# Fitting a minibinder to a CP4-6 prophage protein

A phenylalanine sits in a loop of our target, a CP4-6 prophage protein from Enterobacterales, beside strands rich in polar and acidic side chains. What should a binder offer such a surface?

The target sequence: MKHIPSLLLAGALLLPLSAQAVPNLWSADSGQGVTEYRITNTEGSVFTVNCTGNPDEDNTLQHSVAVSPVNGQGVDSHFSTEAYIVVVIDDQQYGIPSSLGWRNADNAWFAFIEAIGSATQFDVYLNDRHVGAWEPRQKNVQKVLADIASCATTHRE

The 66-residue starting binder: MFVAEVEVSKKELDLILKNKEKIMSVTEKEKDGKLYAVITFKENPEHPGRQLDFFLRKIKKKLKSQ

Folding the sequences together gives this model.
């Protein structure tokens, strides 16, 4: 019986140069009317601030926070019936509203945006469980989040 | 993976079920008399907020054109 020769192993494997998240480095990216401010911590968990220019049917800009734990299911603060997200900055708790367009929620969102725009350390909790901590450098925060104050606007004029 | 829960009408849910291009799964959920689509996106979506926003706007446009 004849042995079948091994097939040719002629493959040039191009190593993919995928975009890799540098830990604790904010990035901003815009498309389709949404600006996304995104940061990954050293454990691989992702924290995102979604700033939309696309109003809903009530003329409200439903901005949100998304949290993607390294060992868990990612969720969005606006598109979840069961998730509540708390960001802790300088021992102050910032609960993320699930919906905007009314005074108490808009005030809470504004306070969060103001705080996160200068934070060099924050912790995130999802349903009272610690997701992780982030430590962006001050120069990175000042450069990338320079325009984040515009995310505090909750309706189009 | 990333999960979003979106309040929908039955007509919107039917359209979502017909347009699963970038979705791993869609299930439905009822809470407080409201119908929700529970949408699971593929693992490691690069832009979950943008993808969800664009998808929902597309569904609403299709509904209005009927």
């Amino acid at each position: 019986m004849k042995h079948i020769p091994s097939l040719l192993l002629a493959g040039a494997l191009l190593l993919p140069l995928s975009a890799q998240a540098v830990p604790n480095l904010w990035s901003a990216d815009s498309g389709q009317g949404v600006t996304e401010y995104r940061i990954t911590n050293t454990e691989g968990s992702v924290f995102t601030v979604n700033c939309t220019g696309n109003p809903d049917e009530d003329n409200t800009l439903q901005h949100s926070v998304a949290v993607s734990p390294v060992n868990g299911q990612g969720v969005d603060s606006h598109f979840s019936t069961e998730a509540y997200i708390v960001v802790v900055i300088d021992d102050q708790q910032y609960g993320i509203p699930s919906s905007l367009g009314w005074r108490n929620a808009d005030n809470a969102w504004f306070a969060f945006i103001e705080a996160i725009g200068s934070a060099t350390q924050f912790d995130v909790y999802l349903n009272d469980r610690h997701v992780g901590a982030w430590e962006p450098r001050q120069k990175n925060v000042q450069k990338v989040l320079a325009d984040i104050a515009s995310c505090a606007t909750t309706h189009r004029e | 993976m990333f999960v979003a829960e979106v309040e929908v009408s039955k007509k919107e849910l039917d359209l979502i079920l017909k347009n699963k291009e970038k979705i791993m799964s869609v299930t439905e959920k009822e809470k407080d008399g409201k119908l929700y689509a529970v949408i699971t996106f593929k693992e490691n979506p690069e832009h979950p907020g943008r993808q969800l926003d664009f998808f929902l706007r597309k569904i609403k446009k299709k509904l209005k054109s009927q």

Every structure and change in binding here is computed, not measured. Each candidate is made from the current lead, the best design so far, and compared with it.

Initially, the binder's first strand makes backbone hydrogen bonds with target G74 and that phenylalanine, F79. Its second helix reaches from F79 to the target's acidic D29 and E36.

## M1→E + G49→L + R50→L

Would you call the binder stronger or weaker with M1→E + G49→L + R50→L? Weaker, by prediction. No reliable complex emerges. Leucine cannot keep binder R50's salt bridges to target D29 and E36, but with three swaps we cannot assign blame.

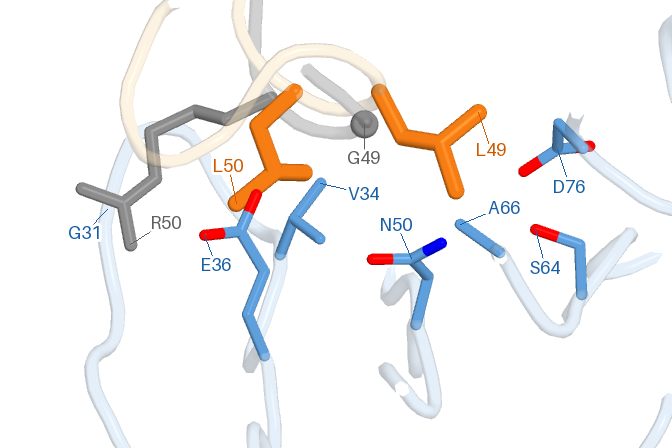
R50→L and G49→L are overlaid on the earlier pose near target E36, N50 and D76, with old side chains gray, new ones orange and target residues blue. Each close-up shows one of several predicted models, with close polar atoms joined by dashes; the description keeps to bonds found in a majority of the models.

## M1→E

Is binding lost with M1→E alone? Yes, predicted binding declines. The binder's terminal methionine rests against target Q73 and bonds to G74 through its backbone. Glutamate could keep that bond, and its uncertain placement leaves the decline unexplained.

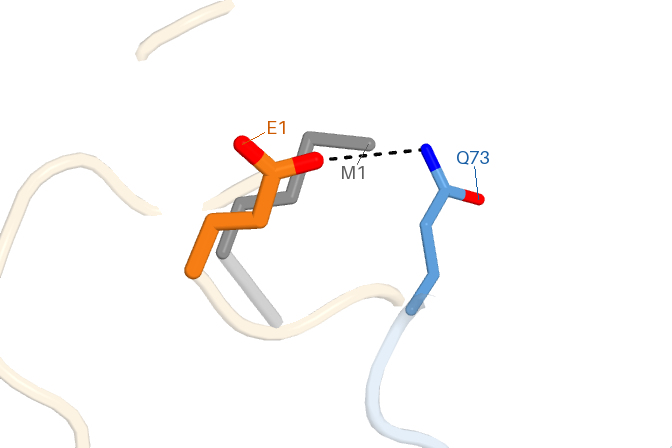
M1→E is shown beside target Q73.

## F2→W

Does F2→W make a better binder than the current lead? No, it is predicted to be poorer. On the first strand, binder F2 nestles against target A66, G74, V75 and D76. Tryptophan may be too bulky, though we have no dependable pose to check.

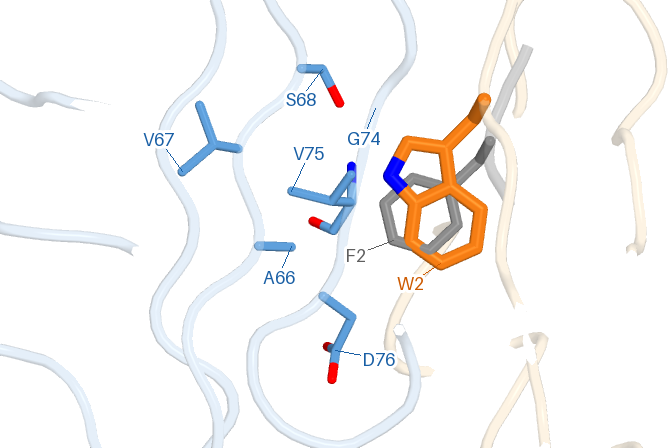
F2→W is shown among target A66, G74, V75 and D76.

## K31→Y

After K31→Y, does the binder hold on more or less avidly? Less, the prediction suggests. From the second strand, binder K31 hydrogen-bonds to target T81's backbone and pairs with E82. Tyrosine's position is unresolved, but losing the positive charge plausibly hurts.

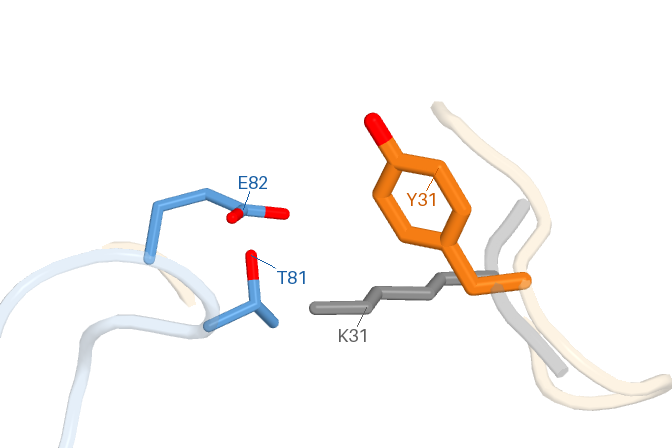
K31→Y is overlaid on the earlier pose beside target T81 and E82.

## R57→Q

Stronger or weaker with R57→Q? Weaker, as computed, with no settled binding mode. Binder R57, on the second helix, only grazes target N54, so its contacts explain little.

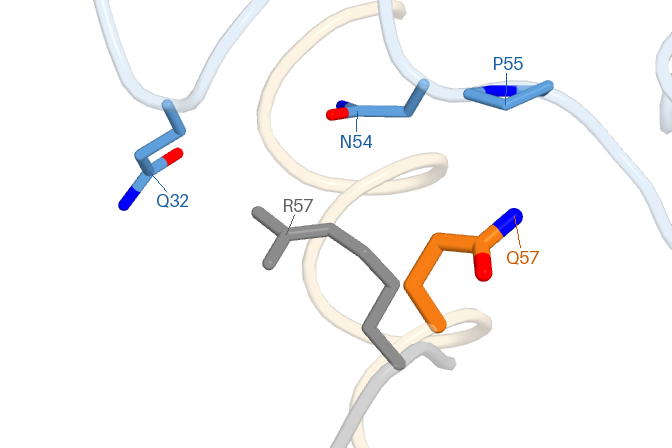
R57→Q is shown near target Q32, N54 and P55.

## F2→L + R50→E + K60→R

Do we lose binding with F2→L + R50→E + K60→R? Yes, modelled binding falls, and the starting design remains the current lead. The new contacts are uncertain. Glutamate at binder position 50 could repel target D29 and E36, but binder F2 also loses its ring, and binder K60, which skims target E57, changes too.

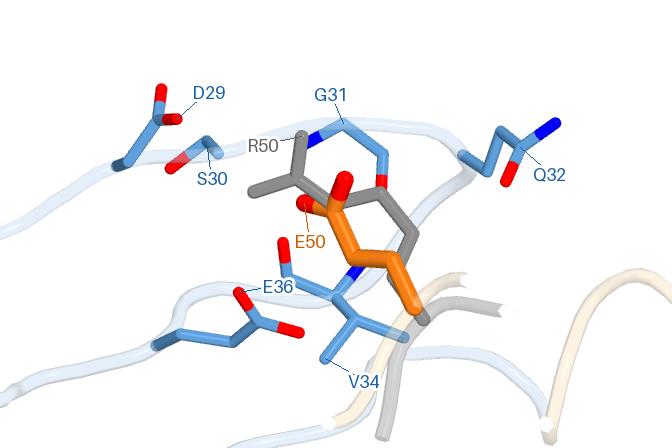
R50→E is overlaid on the earlier pose near target D29, V34 and E36.

## G49→T

Is the G49→T candidate better than the current lead? Yes, it is predicted to be far better, and we carry it forward. Glycine, on the second helix, hardly reaches target E36 and N50. Threonine lies against target N50, D76 and F79 and hydrogen-bonds to D76, so it probably helps by filling space with a suitable polar group. Binder A4 and D53 also gain contact with F79, although binder F2 loses target A66.

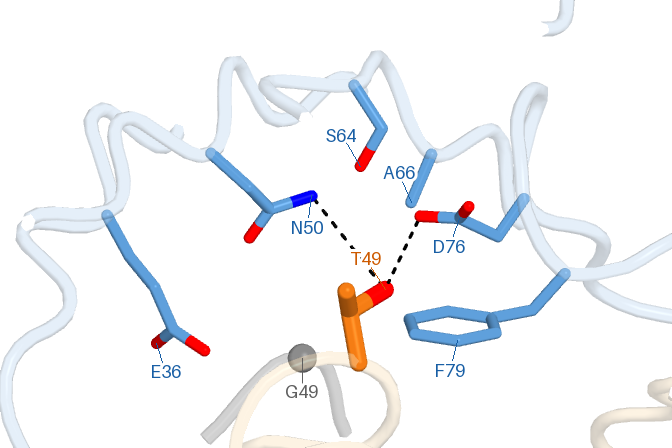
G49→T is shown with target N50, D76 and F79.

## M1→E + N19→Y + L52→I

After M1→E + N19→Y + L52→I, is binding more or less avid? More, by prediction, and all three swaps join the current lead. Binder E1 hydrogen-bonds to target Q73 and keeps the backbone bond to G74. Binder I52 meets target F79 as leucine does, while Y19, on the first helix, has no lasting target contact.

Recall that M1→E alone sets the starting design back. Its effect may depend on context, or its companions may outweigh it; none earns individual credit.

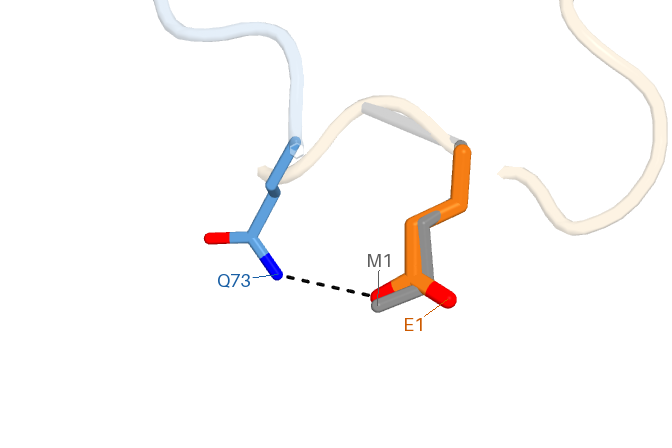
M1→E is shown next to target Q73.

## E5→T

Would you expect a stronger or weaker binder from E5→T? Far weaker, the computation says. Binder E5 pairs its backbone with target F79 and hydrogen-bonds to both the backbone and side chain of T81. Threonine suits strands but may be too short to reach T81; no trustworthy pose is available to tell us.

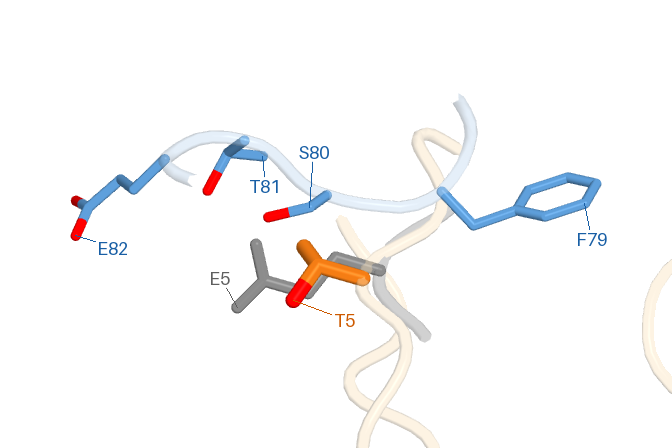
E5→T is overlaid on the earlier pose near target F79, S80 and T81.

## K10→Q

Does K10→Q cost any binding? Yes, predicted binding drops sharply. Neither side chain at this first-helix position touches the target consistently. Elsewhere, binder E1 loses its bond to target Q73 and binder F2 leaves target A66, while other bonds form. These shifts do not readily explain so large a drop.

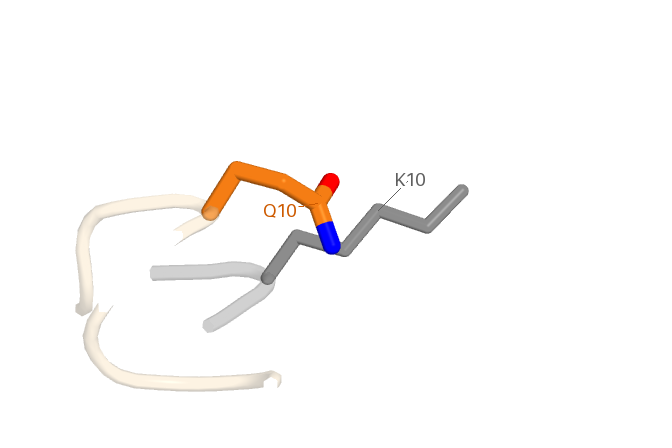
K10→Q is shown with no target residue close enough to draw.

## E46→P

Does E46→P improve on the current lead? No, it is computed to be much poorer, and cannot be placed reliably. The backbone of binder E46, in a loop, hydrogen-bonds to target R38. Proline lacks an amide hydrogen and restricts the backbone, which may disturb that arrangement.

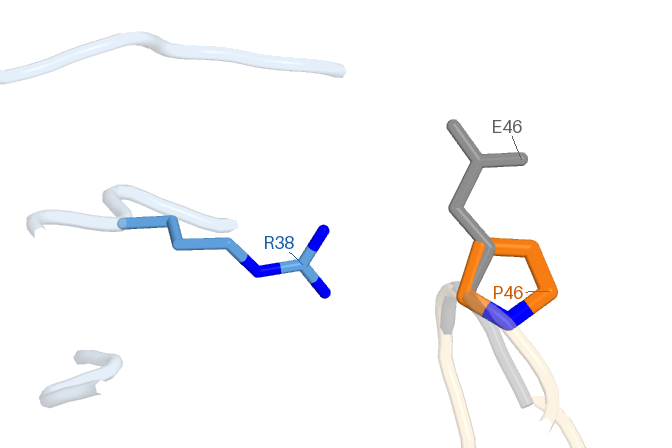
E46→P is shown beside target R38.

## D53→I

More avid or less after D53→I? More, as modelled, and this becomes the current lead. Aspartate on the second helix merely brushes target V34 and N54, whereas isoleucine settles against F79. Trading an underused charge for a hydrophobic contact is a likely benefit. Nearby, binder R57 gives up bonds to the backbone of target N54 and P55 for one to N54's side chain.

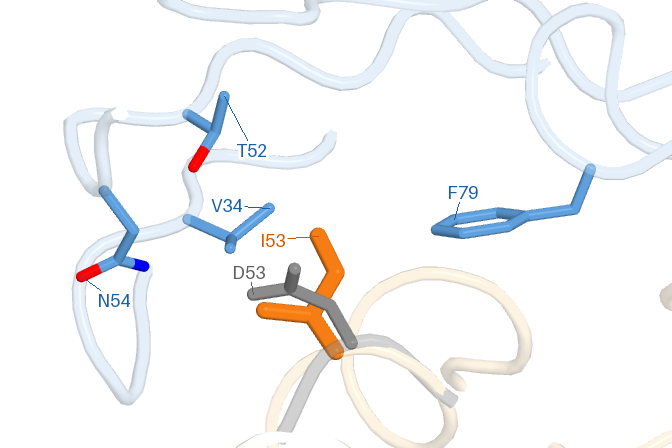
D53→I is shown with target V34, T52, N54 and F79.

## R50→L

Is the binder stronger or weaker with R50→L by itself? Much weaker, by prediction. Binder R50 forms a salt bridge with target D29 and stretches along G31, Q32, V34 and E36. Leucine retains only V34 and E36, suggesting that this acidic patch rewards both positive charge and reach.

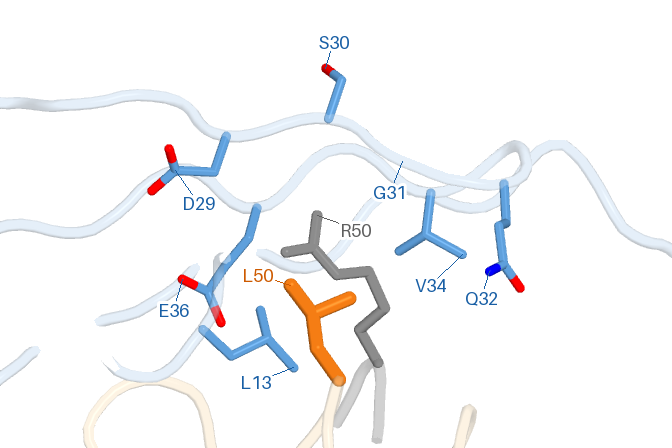
R50→L is shown near target D29, G31, Q32, V34 and E36.

## T49→M

Is binding lost with T49→M? Yes, the predicted loss is large. Methionine touches target N50, D76 and F79 but lacks threonine's hydrogen bonds to N50 and D76, and binder I52 and I53 both lose F79. Filling the space is apparently insufficient: a compact, hydrogen-bonding side chain seems to fit best.

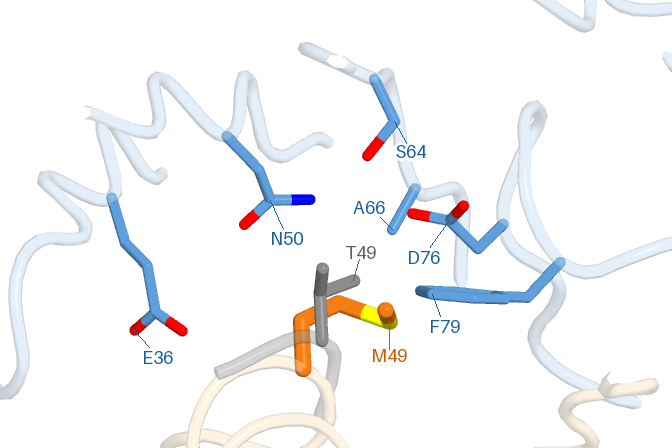
T49→M is shown among target N50, D76 and F79.

## F54→N

Is the F54→N candidate the better binder? No, the predictions put it on par with the current lead, which keeps phenylalanine. On the second helix, either side chain leans on target Q32, and asparagine adds a hydrogen bond to it. The ring appears dispensable here.

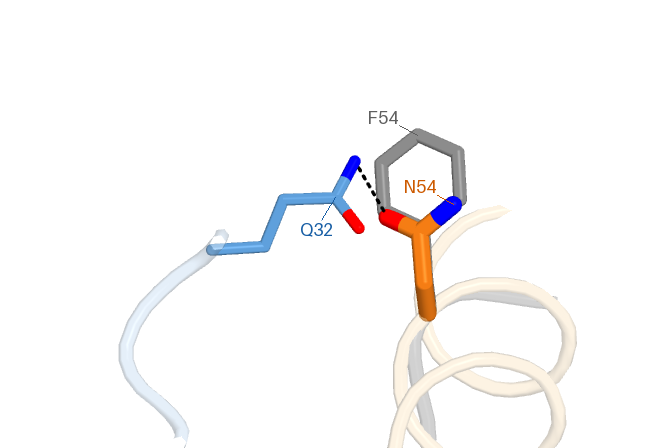
F54→N is shown beside target Q32.

## F2→L

After F2→L alone, does the binder bind more or less avidly? Far less, as computed. Leucine keeps target V75 and D76 but loses A66 and G74, and binder E1's bond to target Q73 disappears. Since tryptophan also fares worse, phenylalanine seems to match the available space.

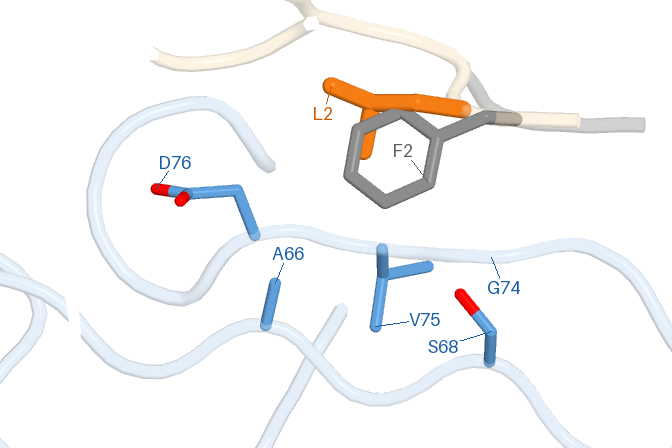
F2→L is shown with target A66, G74, V75 and D76.

## What this target wants

The best design overall carries M1→E + N19→Y + G49→T + L52→I + D53→I and is predicted to bind far better than the start, with a confidently modelled interface.

Its sequence: EFVAEVEVSKKELDLILKYKEKIMSVTEKEKDGKLYAVITFKENPEHPTRQIIFFLRKIKKKLKSQ

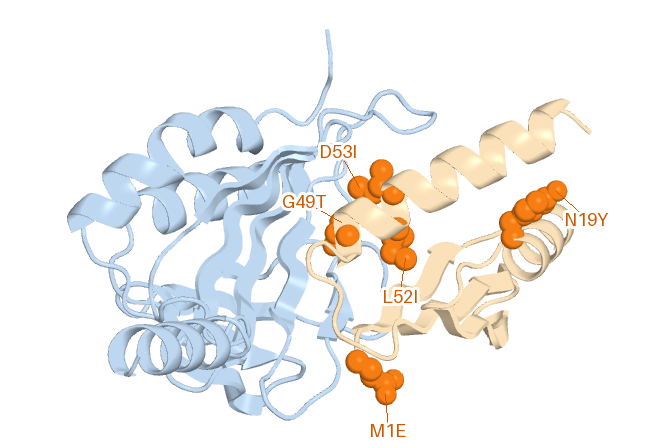
The final complex shows the target in pale blue, the binder in pale orange and side chains that differ from the start as orange spheres.

On the binder's second helix, the predictions favor a small hydrogen-bonding threonine at 49 for target N50 and D76, and arginine at 50 for the patch around target D29 and E36. They favor aliphatic side chains at binder positions 52, 53 and 56 around target F79, though only 53 is tested alone. Binder position 54 accepts phenylalanine or asparagine.

Along the binder's strands, they favor phenylalanine at 2 against target A66 and G74 to D76, glutamate at 5 for target T81, and lysine at 31 for target E82.

They disfavor resizing binder F2, shortening E5, removing the charge of K31 or R50, and placing proline at 46 or methionine at 49. They also favor keeping binder K10 and R57 over glutamine, a reminder that sparse contact does not make a position free to change.